Engineer: The target is a CENP-V/GFA domain-containing protein from Sphingomonadales: MKEVAGRPVNGSCLCGAFHFQVLGTLDNVRLCHCDLCRRGNGSAFSANCRVPRSGFTVLKDAGTLRRYESSPGAWRVFCGQCGSPAYSEVENDPDHIRIRLGTLEREASAKIVAHVWVGSKAAWDLIEDSLPCFQEAADPPMEARQC

The starting nanobody, numbered sequentially along the chain, is: EVQLQASGGGLVQAGGSLRLSCAASGRTSSSLAMAWFRQAPGKEREFVTAISVPFGSPSYTDSVKGRFTISRDNAKNTVYLEMNSLKPEDTAVYYCATNDGGNGGTYRRPEGYKYWGQGTQVTVSS

Predicted structure:
Amino acid sequence: MKEVAGRPVNGSCLCGAFHFQVLGTLDNVRLCHCDLCRRGNGSAFSANCRVPRSGFTVLKDAGTLRRYESSPGAWRVFCGQCGSPAYSEVENDPDHIRIRLGTLEREASAKIVAHVWVGSKAAWDLIEDSLPCFQEAADPPMEARQC
Amino acid sequence: EVQLQASGGGLVQAGGSLRLSCAASGRTSSSLAMAWFRQAPGKEREFVTAISVPFGSPSYTDSVKGRFTISRDNAKNTVYLEMNSLKPEDTAVYYCATNDGGNGGTYRRPEGYKYWGQGTQVTVSS
Repeated sequence: MKEVAGRPVNGSCLCGAFHFQVLGTLDNVRLCHCDLCRRGNGSAFSANCRVPRSGFTVLKDAGTLRRYESSPGAWRVFCGQCGSPAYSEVENDPDHIRIRLGTLEREASAKIVAHVWVGSKAAWDLIEDSLPCFQEAADPPMEARQC
Repeated sequence: EVQLQASGGGLVQAGGSLRLSCAASGRTSSSLAMAWFRQAPGKEREFVTAISVPFGSPSYTDSVKGRFTISRDNAKNTVYLEMNSLKPEDTAVYYCATNDGGNGGTYRRPEGYKYWGQGTQVTVSS
């Protein structure tokens, strides 16, 4: 069986007005517990993957996408018709986007590698996996902290 | 608990420069933005600038763009505001602020910030 250097993964918003495809592997998914991710997604955390913009293709847009600047130079993109969060963009990182994994087809393959910003974790949420937990971003040389 | 210590204010002639500092101590690991606000007598506290902690990207109110620069020293948990080409209308008490991820609200509003420094007076004479 031949291994392909990245399989296309399809995603969409809840209403289907926005469809996209991501080329490449989703092997560095982070579970972000920061306040902006929790409120922006309406969830305990956001499952995000930073991917090259060059591997991201909009298949259908219908003019529905809207943007909200949730922190300086960071924009959360969502479907203006149904409200589904789709991805975020950062001014200081223009060649990448951060995909919200909840928009992906159910069969999508992805690897979750860490919990980040756990200092902002909701009190009603429990982390019961063995993944590393970081108080801020998971970039070395930061030491993992107890969840 | 986060404690913020603002300093660097003073009296300066129009066209002059000042550098403000805001040192953060305590449990700063949840901060997502650090900001400067200012308040002139009889006016509401207004947004001046903020910097994203995760990304280092800044945002400025229009009246200070090109004249003010915010920066952050992550190792020292200190935010700086370089103020150049100062005008009399920049006269105000300058407050630094940060959040802990639980406040709600936009980064451009005081409601988006839980912790505040004591303020430092900037006076620009004509």

Analyst: All structures and changes in binding here are predictions, not measurements.

Engineer: What happens with leucine in place of Gly56, in the binder's CDR2?

Analyst: Predicted affinity decreases sharply. Gly56 only grazes the target's Asn92, and with leucine no reliable bound arrangement emerges. The loop may need glycine's backbone freedom, or lack room for a side chain. The starting design remains the incumbent.

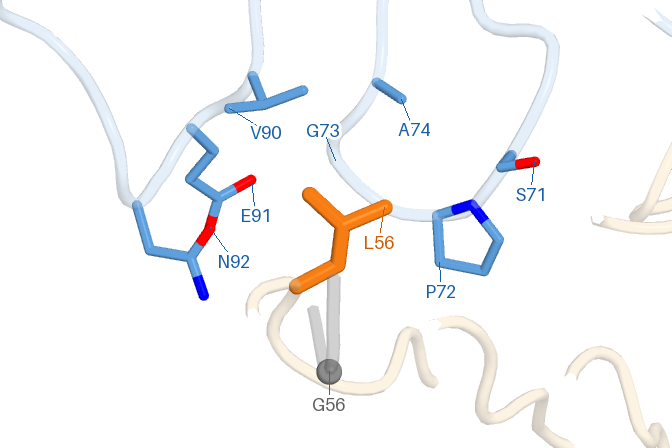
Leucine in place of Gly56 near target Asn92, with the old side chain gray, the new one orange and target residues blue, as in all the close-ups. Each close-up shows one of several predicted models, with close polar atoms joined by dashes; the text counts only contacts that most of the models share.

Engineer: And phenylalanine in place of Ser59, further along CDR2?

Analyst: Predicted binding is much weaker. Ser59 rests against Pro72, in a target loop between two strands. The variant has no dependable placement, so I can only infer that a ring is too bulky there.

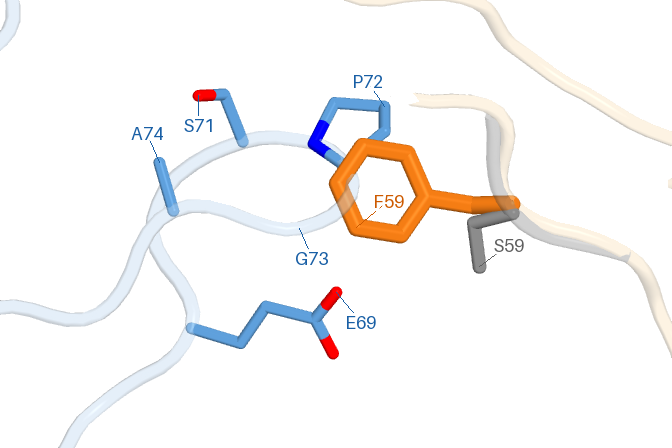
Phenylalanine in place of Ser59, overlaid on the earlier pose, with target Ser71, Pro72 and Gly73.

Engineer: How about leucine in place of Phe55, also in CDR2?

Analyst: That is predicted to weaken binding greatly. The ring of Phe55 lies on the target's Ala74 and Val90, while its backbone hydrogen-bonds to Asn92. Leucine yields no trustworthy complex, which suggests this patch needs a broad, flat ring as well as hydrophobicity.

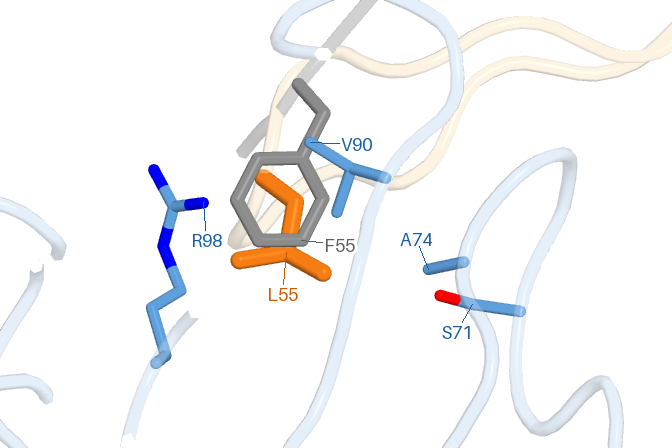
Leucine in place of Phe55, with target Ala74, Val90 and Arg98.

Engineer: What does threonine in place of Ala50 do?

Analyst: Predicted affinity is far lower. Ala50, at the start of CDR2, just brushes the target's Pro72, and the variant's position is uncertain. So light a contact doesn't explain the loss, though a branched side chain might crowd its neighbours.

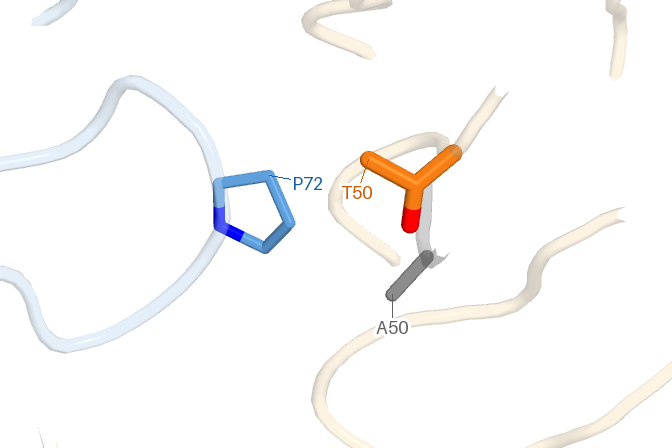
Threonine in place of Ala50, with target Pro72.

Engineer: Suppose CDR2 has tryptophan in place of Val53.

Analyst: Predicted affinity decreases steeply. Valine makes only glancing contact with the target's Trp117, and the larger residue gives no convincing bound structure. Being near an aromatic residue need not mean there is space for another.

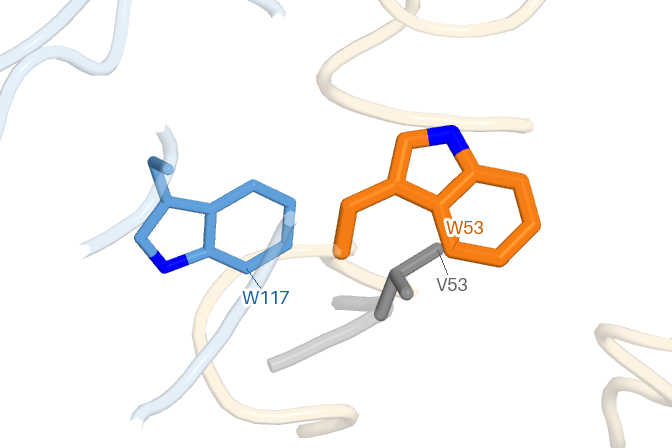
Tryptophan in place of Val53, with target Trp117.

Engineer: What about threonine in place of Ser52, the preceding residue?

Analyst: Binding is predicted to be much weaker. Ser52 sits against the target's Pro72. Threonine keeps the hydroxyl and adds just a methyl group, yet the complex becomes unreliable, perhaps because the fit is very close.

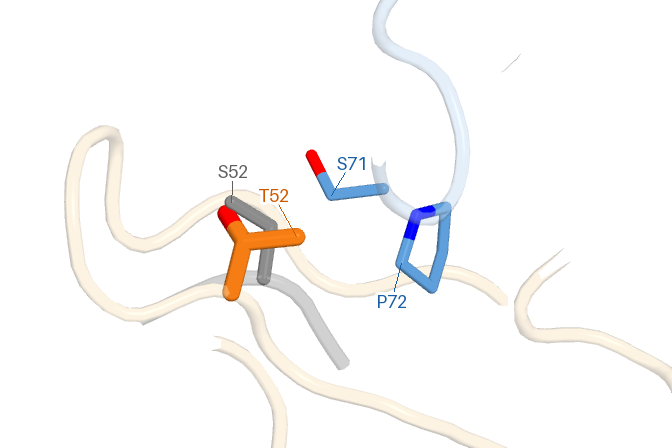
Threonine in place of Ser52, with target Ser71 and Pro72.

Engineer: And alanine in place of Ser52?

Analyst: This too is predicted to weaken binding greatly. No settled arrangement replaces serine's contact with the target's Pro72. Crowding can't explain a smaller residue's effect, so both serine's size and its hydroxyl may matter, although it shows no hydrogen bond to the target. The starting design is still the incumbent.

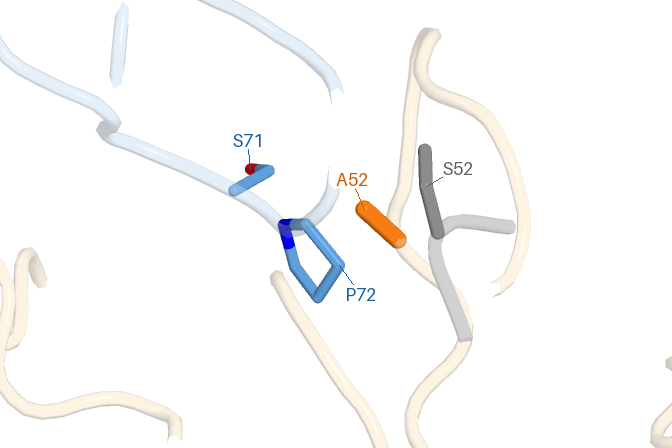
Alanine in place of Ser52, with target Ser71 and Pro72.

Engineer: How does methionine in place of Pro54, in CDR2, fare?

Analyst: Predicted affinity increases. Proline lies against the target's Trp117, and methionine keeps that contact while also reaching Cys34. A longer, flexible, nonpolar side chain probably covers this surface more fully. This variant becomes the incumbent.

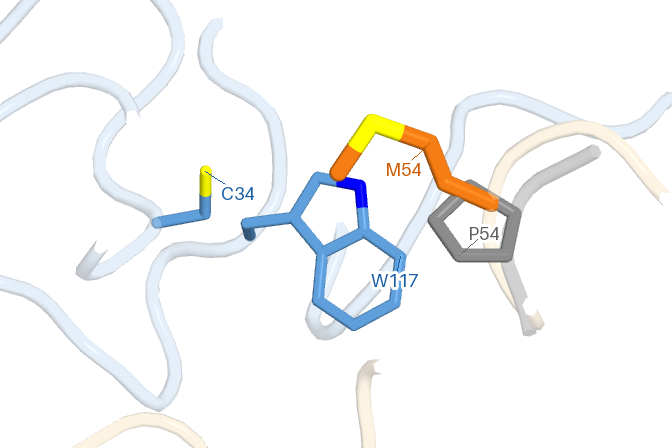
Methionine in place of Pro54, with target Cys34 and Trp117.

Engineer: On that background, what about serine in place of Gly56?

Analyst: Predicted binding is weaker. Serine's backbone hydrogen-bonds to the target's Asn92, which glycine only skims. Elsewhere, though, the binder's Leu32 leaves target Trp117, and the backbone of its Gly102 loses a hydrogen bond to target Arg39. Together with the leucine result, this suggests a side chain here disturbs how the binder sits. Gly56 stays.

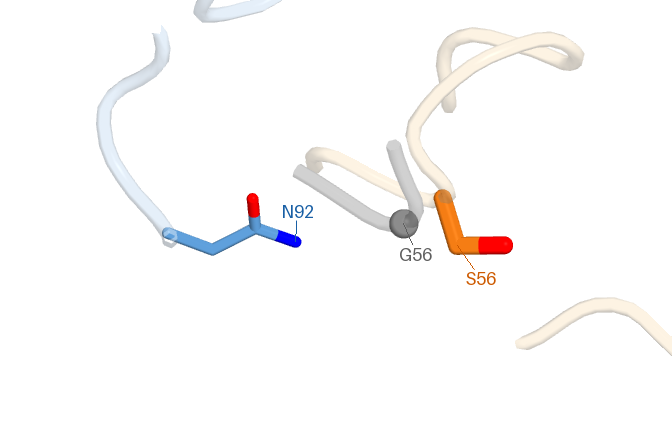
Serine in place of Gly56, with target Asn92.

Engineer: Take three edits together: aspartate in place of Ser29 and phenylalanine in place of Leu32, both in CDR1, with tryptophan in place of Ser52.

Analyst: Predicted affinity is much lower, and no credible complex emerges. In the incumbent, Ser29 grazes the target's Trp117 and Glu136, Leu32 meets Cys34, Leu36 and Trp117, and Ser52 meets Pro72. The earlier sensitivity of position 52 makes tryptophan a suspect, but this variant can't separate the edits. None is kept.

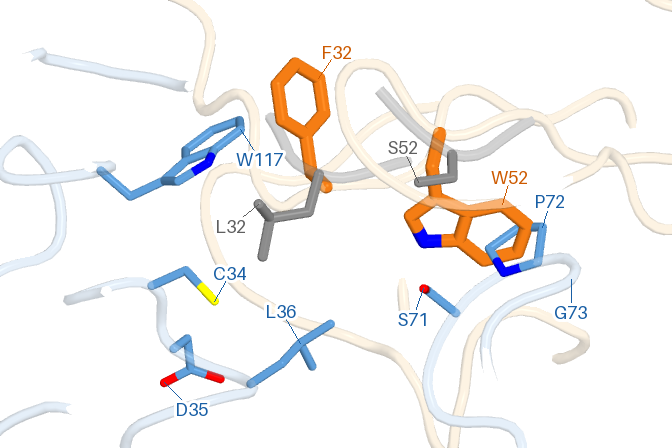
Phenylalanine in place of Leu32 and tryptophan in place of Ser52, overlaid on the earlier pose, with target Cys34, Leu36, Pro72 and Trp117.

Engineer: What follows from glycine in place of Ser57, in CDR2?

Analyst: A large decrease in predicted affinity. Ser57 hydrogen-bonds to the backbone of the target's Pro72 and lies against Asn92. Glycine has no hydroxyl to offer and may loosen the loop, either of which could explain why the variant has no clear placement. Ser57 stays.

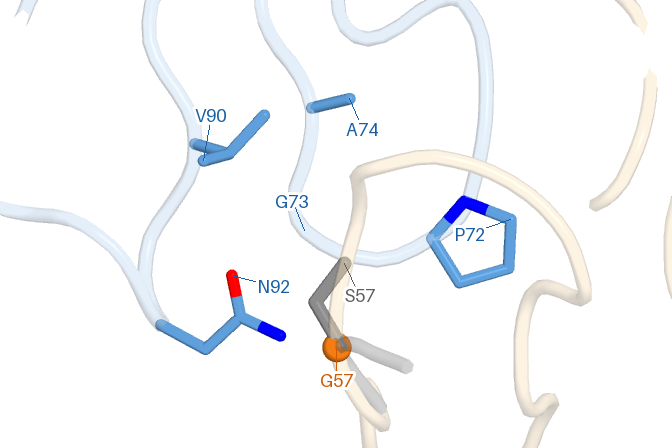
Glycine in place of Ser57, with target Pro72, Gly73 and Asn92.

Engineer: In CDR3, what about phenylalanine in place of Tyr107?

Analyst: The edit is predicted to strengthen binding. Tyrosine hydrogen-bonds to the target's Glu69 and lies along Glu69, Ser71 and Pro72. Phenylalanine gives up that bond but keeps the packing and adds Ser70. The binder's Arg108 also gains a salt bridge with Glu69, and its Ala33 meets Pro72. Removing the hydroxyl may free the glutamate for a charged partner. This is the new incumbent, carrying Met54 and Phe107.

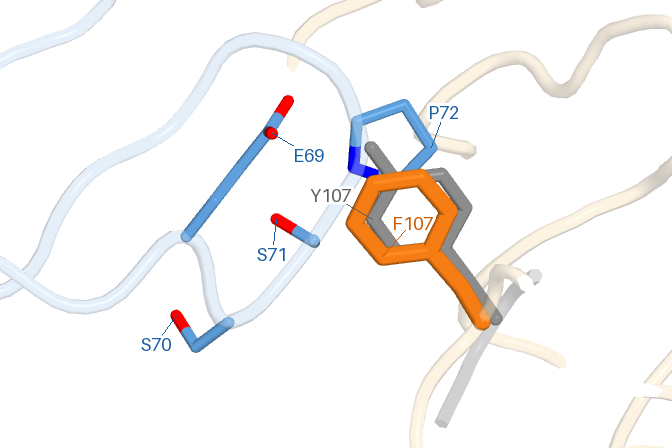
Phenylalanine in place of Tyr107, with target Glu69, Ser70, Ser71 and Pro72.

Engineer: What does phenylalanine in place of Leu32 do by itself?

Analyst: Predicted affinity is essentially unchanged. Leucine now touches the target's helical Leu36 and its Trp117; phenylalanine keeps Leu36 and exchanges Trp117 for Ser71. That looks like an even trade, so the incumbent retains leucine.

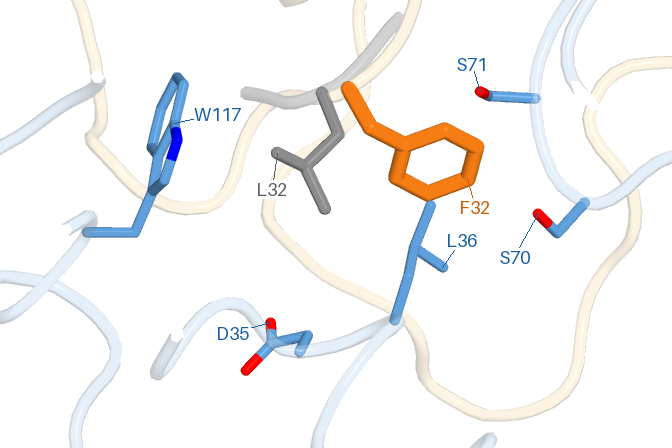
Phenylalanine in place of Leu32, with target Leu36, Ser71 and Trp117.

Engineer: And histidine in place of Ser30, also in CDR1?

Analyst: Predicted binding stays about the same. Serine brushes the target's Ser120, and histidine brushes both Gly119 and Ser120. Neither engages this loop firmly, which probably explains the indifference. Ser30 stays.

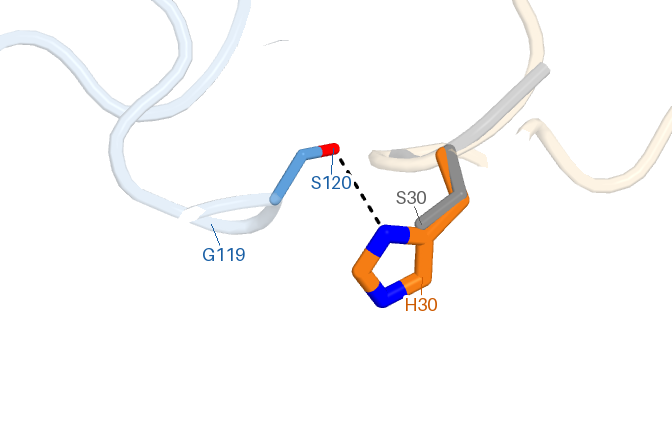
Histidine in place of Ser30, with target Gly119 and Ser120.

Engineer: How about arginine in place of Ser52?

Analyst: Predicted affinity decreases drastically. Serine's contact with the target's Pro72 gives way to an unresolved complex. A long, charged side chain seems ill suited to a site where even threonine and alanine fare poorly. The incumbent stands.

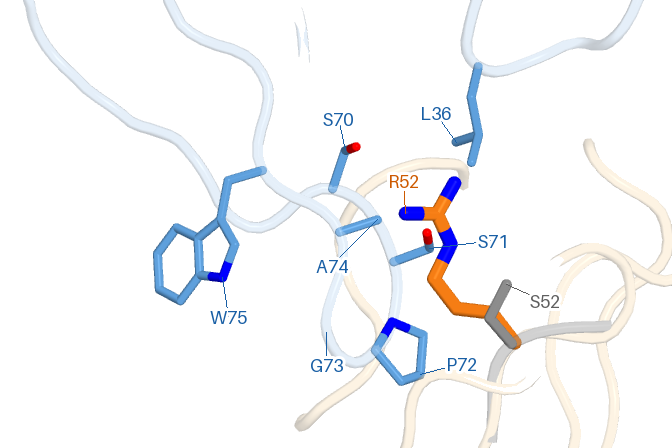
Arginine in place of Ser52, overlaid on the earlier pose, with target Ser71, Pro72 and Gly73.

Engineer: What happens with serine in place of Phe55?

Analyst: Predicted binding is far weaker. The backbone hydrogen bond to the target's Asn92 survives, but the ring's contacts with Ala74, Val90 and Arg98 vanish. The binder's Ser57 switches its hydrogen bond from the Pro72 backbone to Asn92, and its Ala33 and Ala50 come away from Pro72. The ring therefore seems to help seat the surrounding residues too. Phe55 stays.

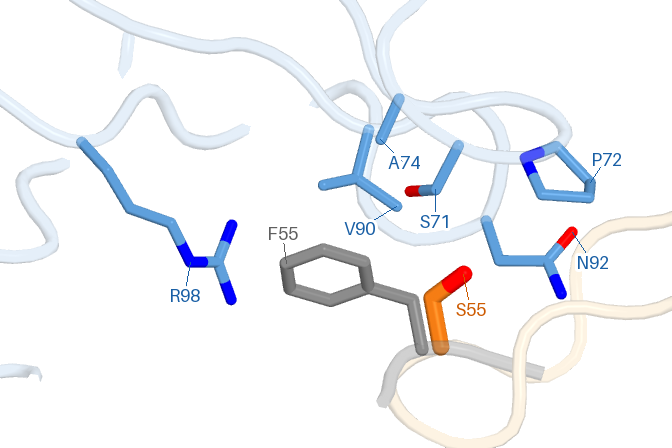
Serine in place of Phe55, with target Ala74, Val90, Asn92 and Arg98.

Engineer: Consider tyrosine in place of Phe55, threonine in place of Ser57 and, in CDR3, aspartate in place of Thr106.

Analyst: Together they give higher predicted affinity. Tyr55 keeps the contacts with the target's Ala74 and Val90 and the backbone bond to Asn92, though it loses Arg98. Thr57 preserves the bond to the Pro72 backbone and the contact with Gly73, and adds packing against Asn92. Asp106 hydrogen-bonds to target Tyr68, which threonine only grazes.

The binder's Arg108 also gains a hydrogen bond to the backbone of target Glu69, while its Ala33 and Ala50 lose contact with Pro72. Keeping the ring and hydroxyl while adding polar bonds plausibly helps, but no single edit can take the credit. All three enter the incumbent.

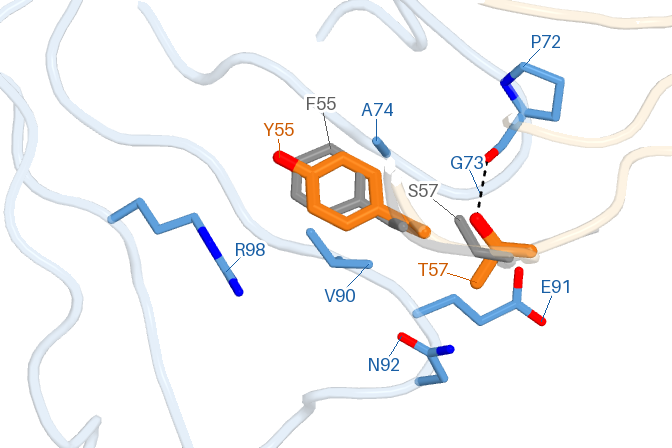
Tyrosine in place of Phe55 and threonine in place of Ser57, with target Pro72, Gly73, Ala74, Val90 and Asn92.

Engineer: What about valine in place of Ser30, leucine in place of Tyr55 and proline in place of Gly104, in CDR3?

Analyst: Predicted affinity decreases. Leu55 holds on to the target's Val90 but loses Ala74 and the bond to Asn92. Ser30 skims target Gly119 and Ser120, and Gly104 skims Asp35 and Arg39, whereas neither replacement makes a lasting contact. The binder's Leu32 also leaves Trp117, and its Gly102 loses the bond to Arg39. Losing the ring fits the earlier results at position 55, but the other edits may contribute. The incumbent stands.

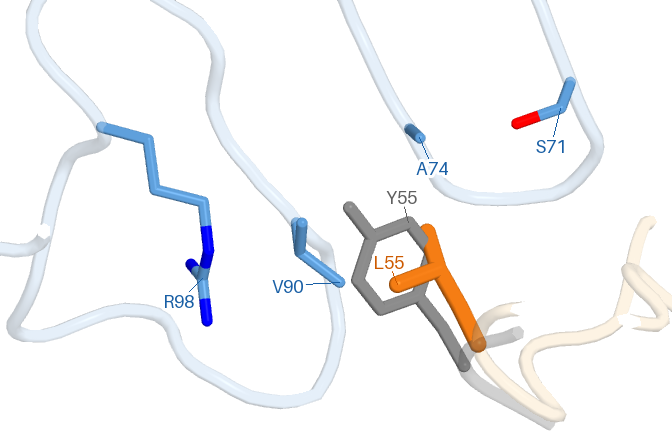
Leucine in place of Tyr55, with target Ala74, Val90 and Arg98.

Engineer: Which design is best overall?

Analyst: The one carrying Met54, Tyr55, Thr57, Asp106 and Phe107. Its predicted binding is much stronger than the starting design's, and its interface is modelled with confidence. Its sequence is: EVQLQASGGGLVQAGGSLRLSCAASGRTSSSLAMAWFRQAPGKEREFVTAISVMYGTPSYTDSVKGRFTISRDNAKNTVYLEMNSLKPEDTAVYYCATNDGGNGGDFRRPEGYKYWGQGTQVTVSS

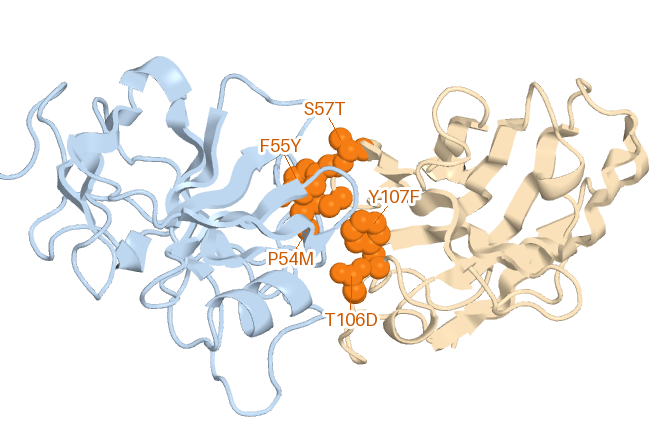
The whole final complex, with the target pale blue, the binder pale orange and the side chains that differ from the start as orange spheres.

Engineer: So what does this target want from a binder?

Analyst: The predictions favor a close CDR2 fit around the target's Pro72: serine at binder positions 52 and 59, alanine at 50, and serine or threonine at 57 to hydrogen-bond to the target backbone. They favor an aromatic ring at 55 over target Ala74 and Val90, glycine at 56, and methionine at 54 to span target Cys34 and Trp117. At 32, leucine and phenylalanine serve about equally against target Leu36.

In CDR3, they favor phenylalanine at 107 along the target's Glu69 to Pro72, with the binder's Arg108 paired with Glu69 and its Gly102 backbone bonded to Arg39. Aspartate at 106 reaches target Tyr68, though its support comes only from a combined variant.

On these predictions, avoid replacing the binder's Ser52 or Gly56, adding bulk at 50, 53 or 59, or removing the ring at 55 or the hydroxyl at 57.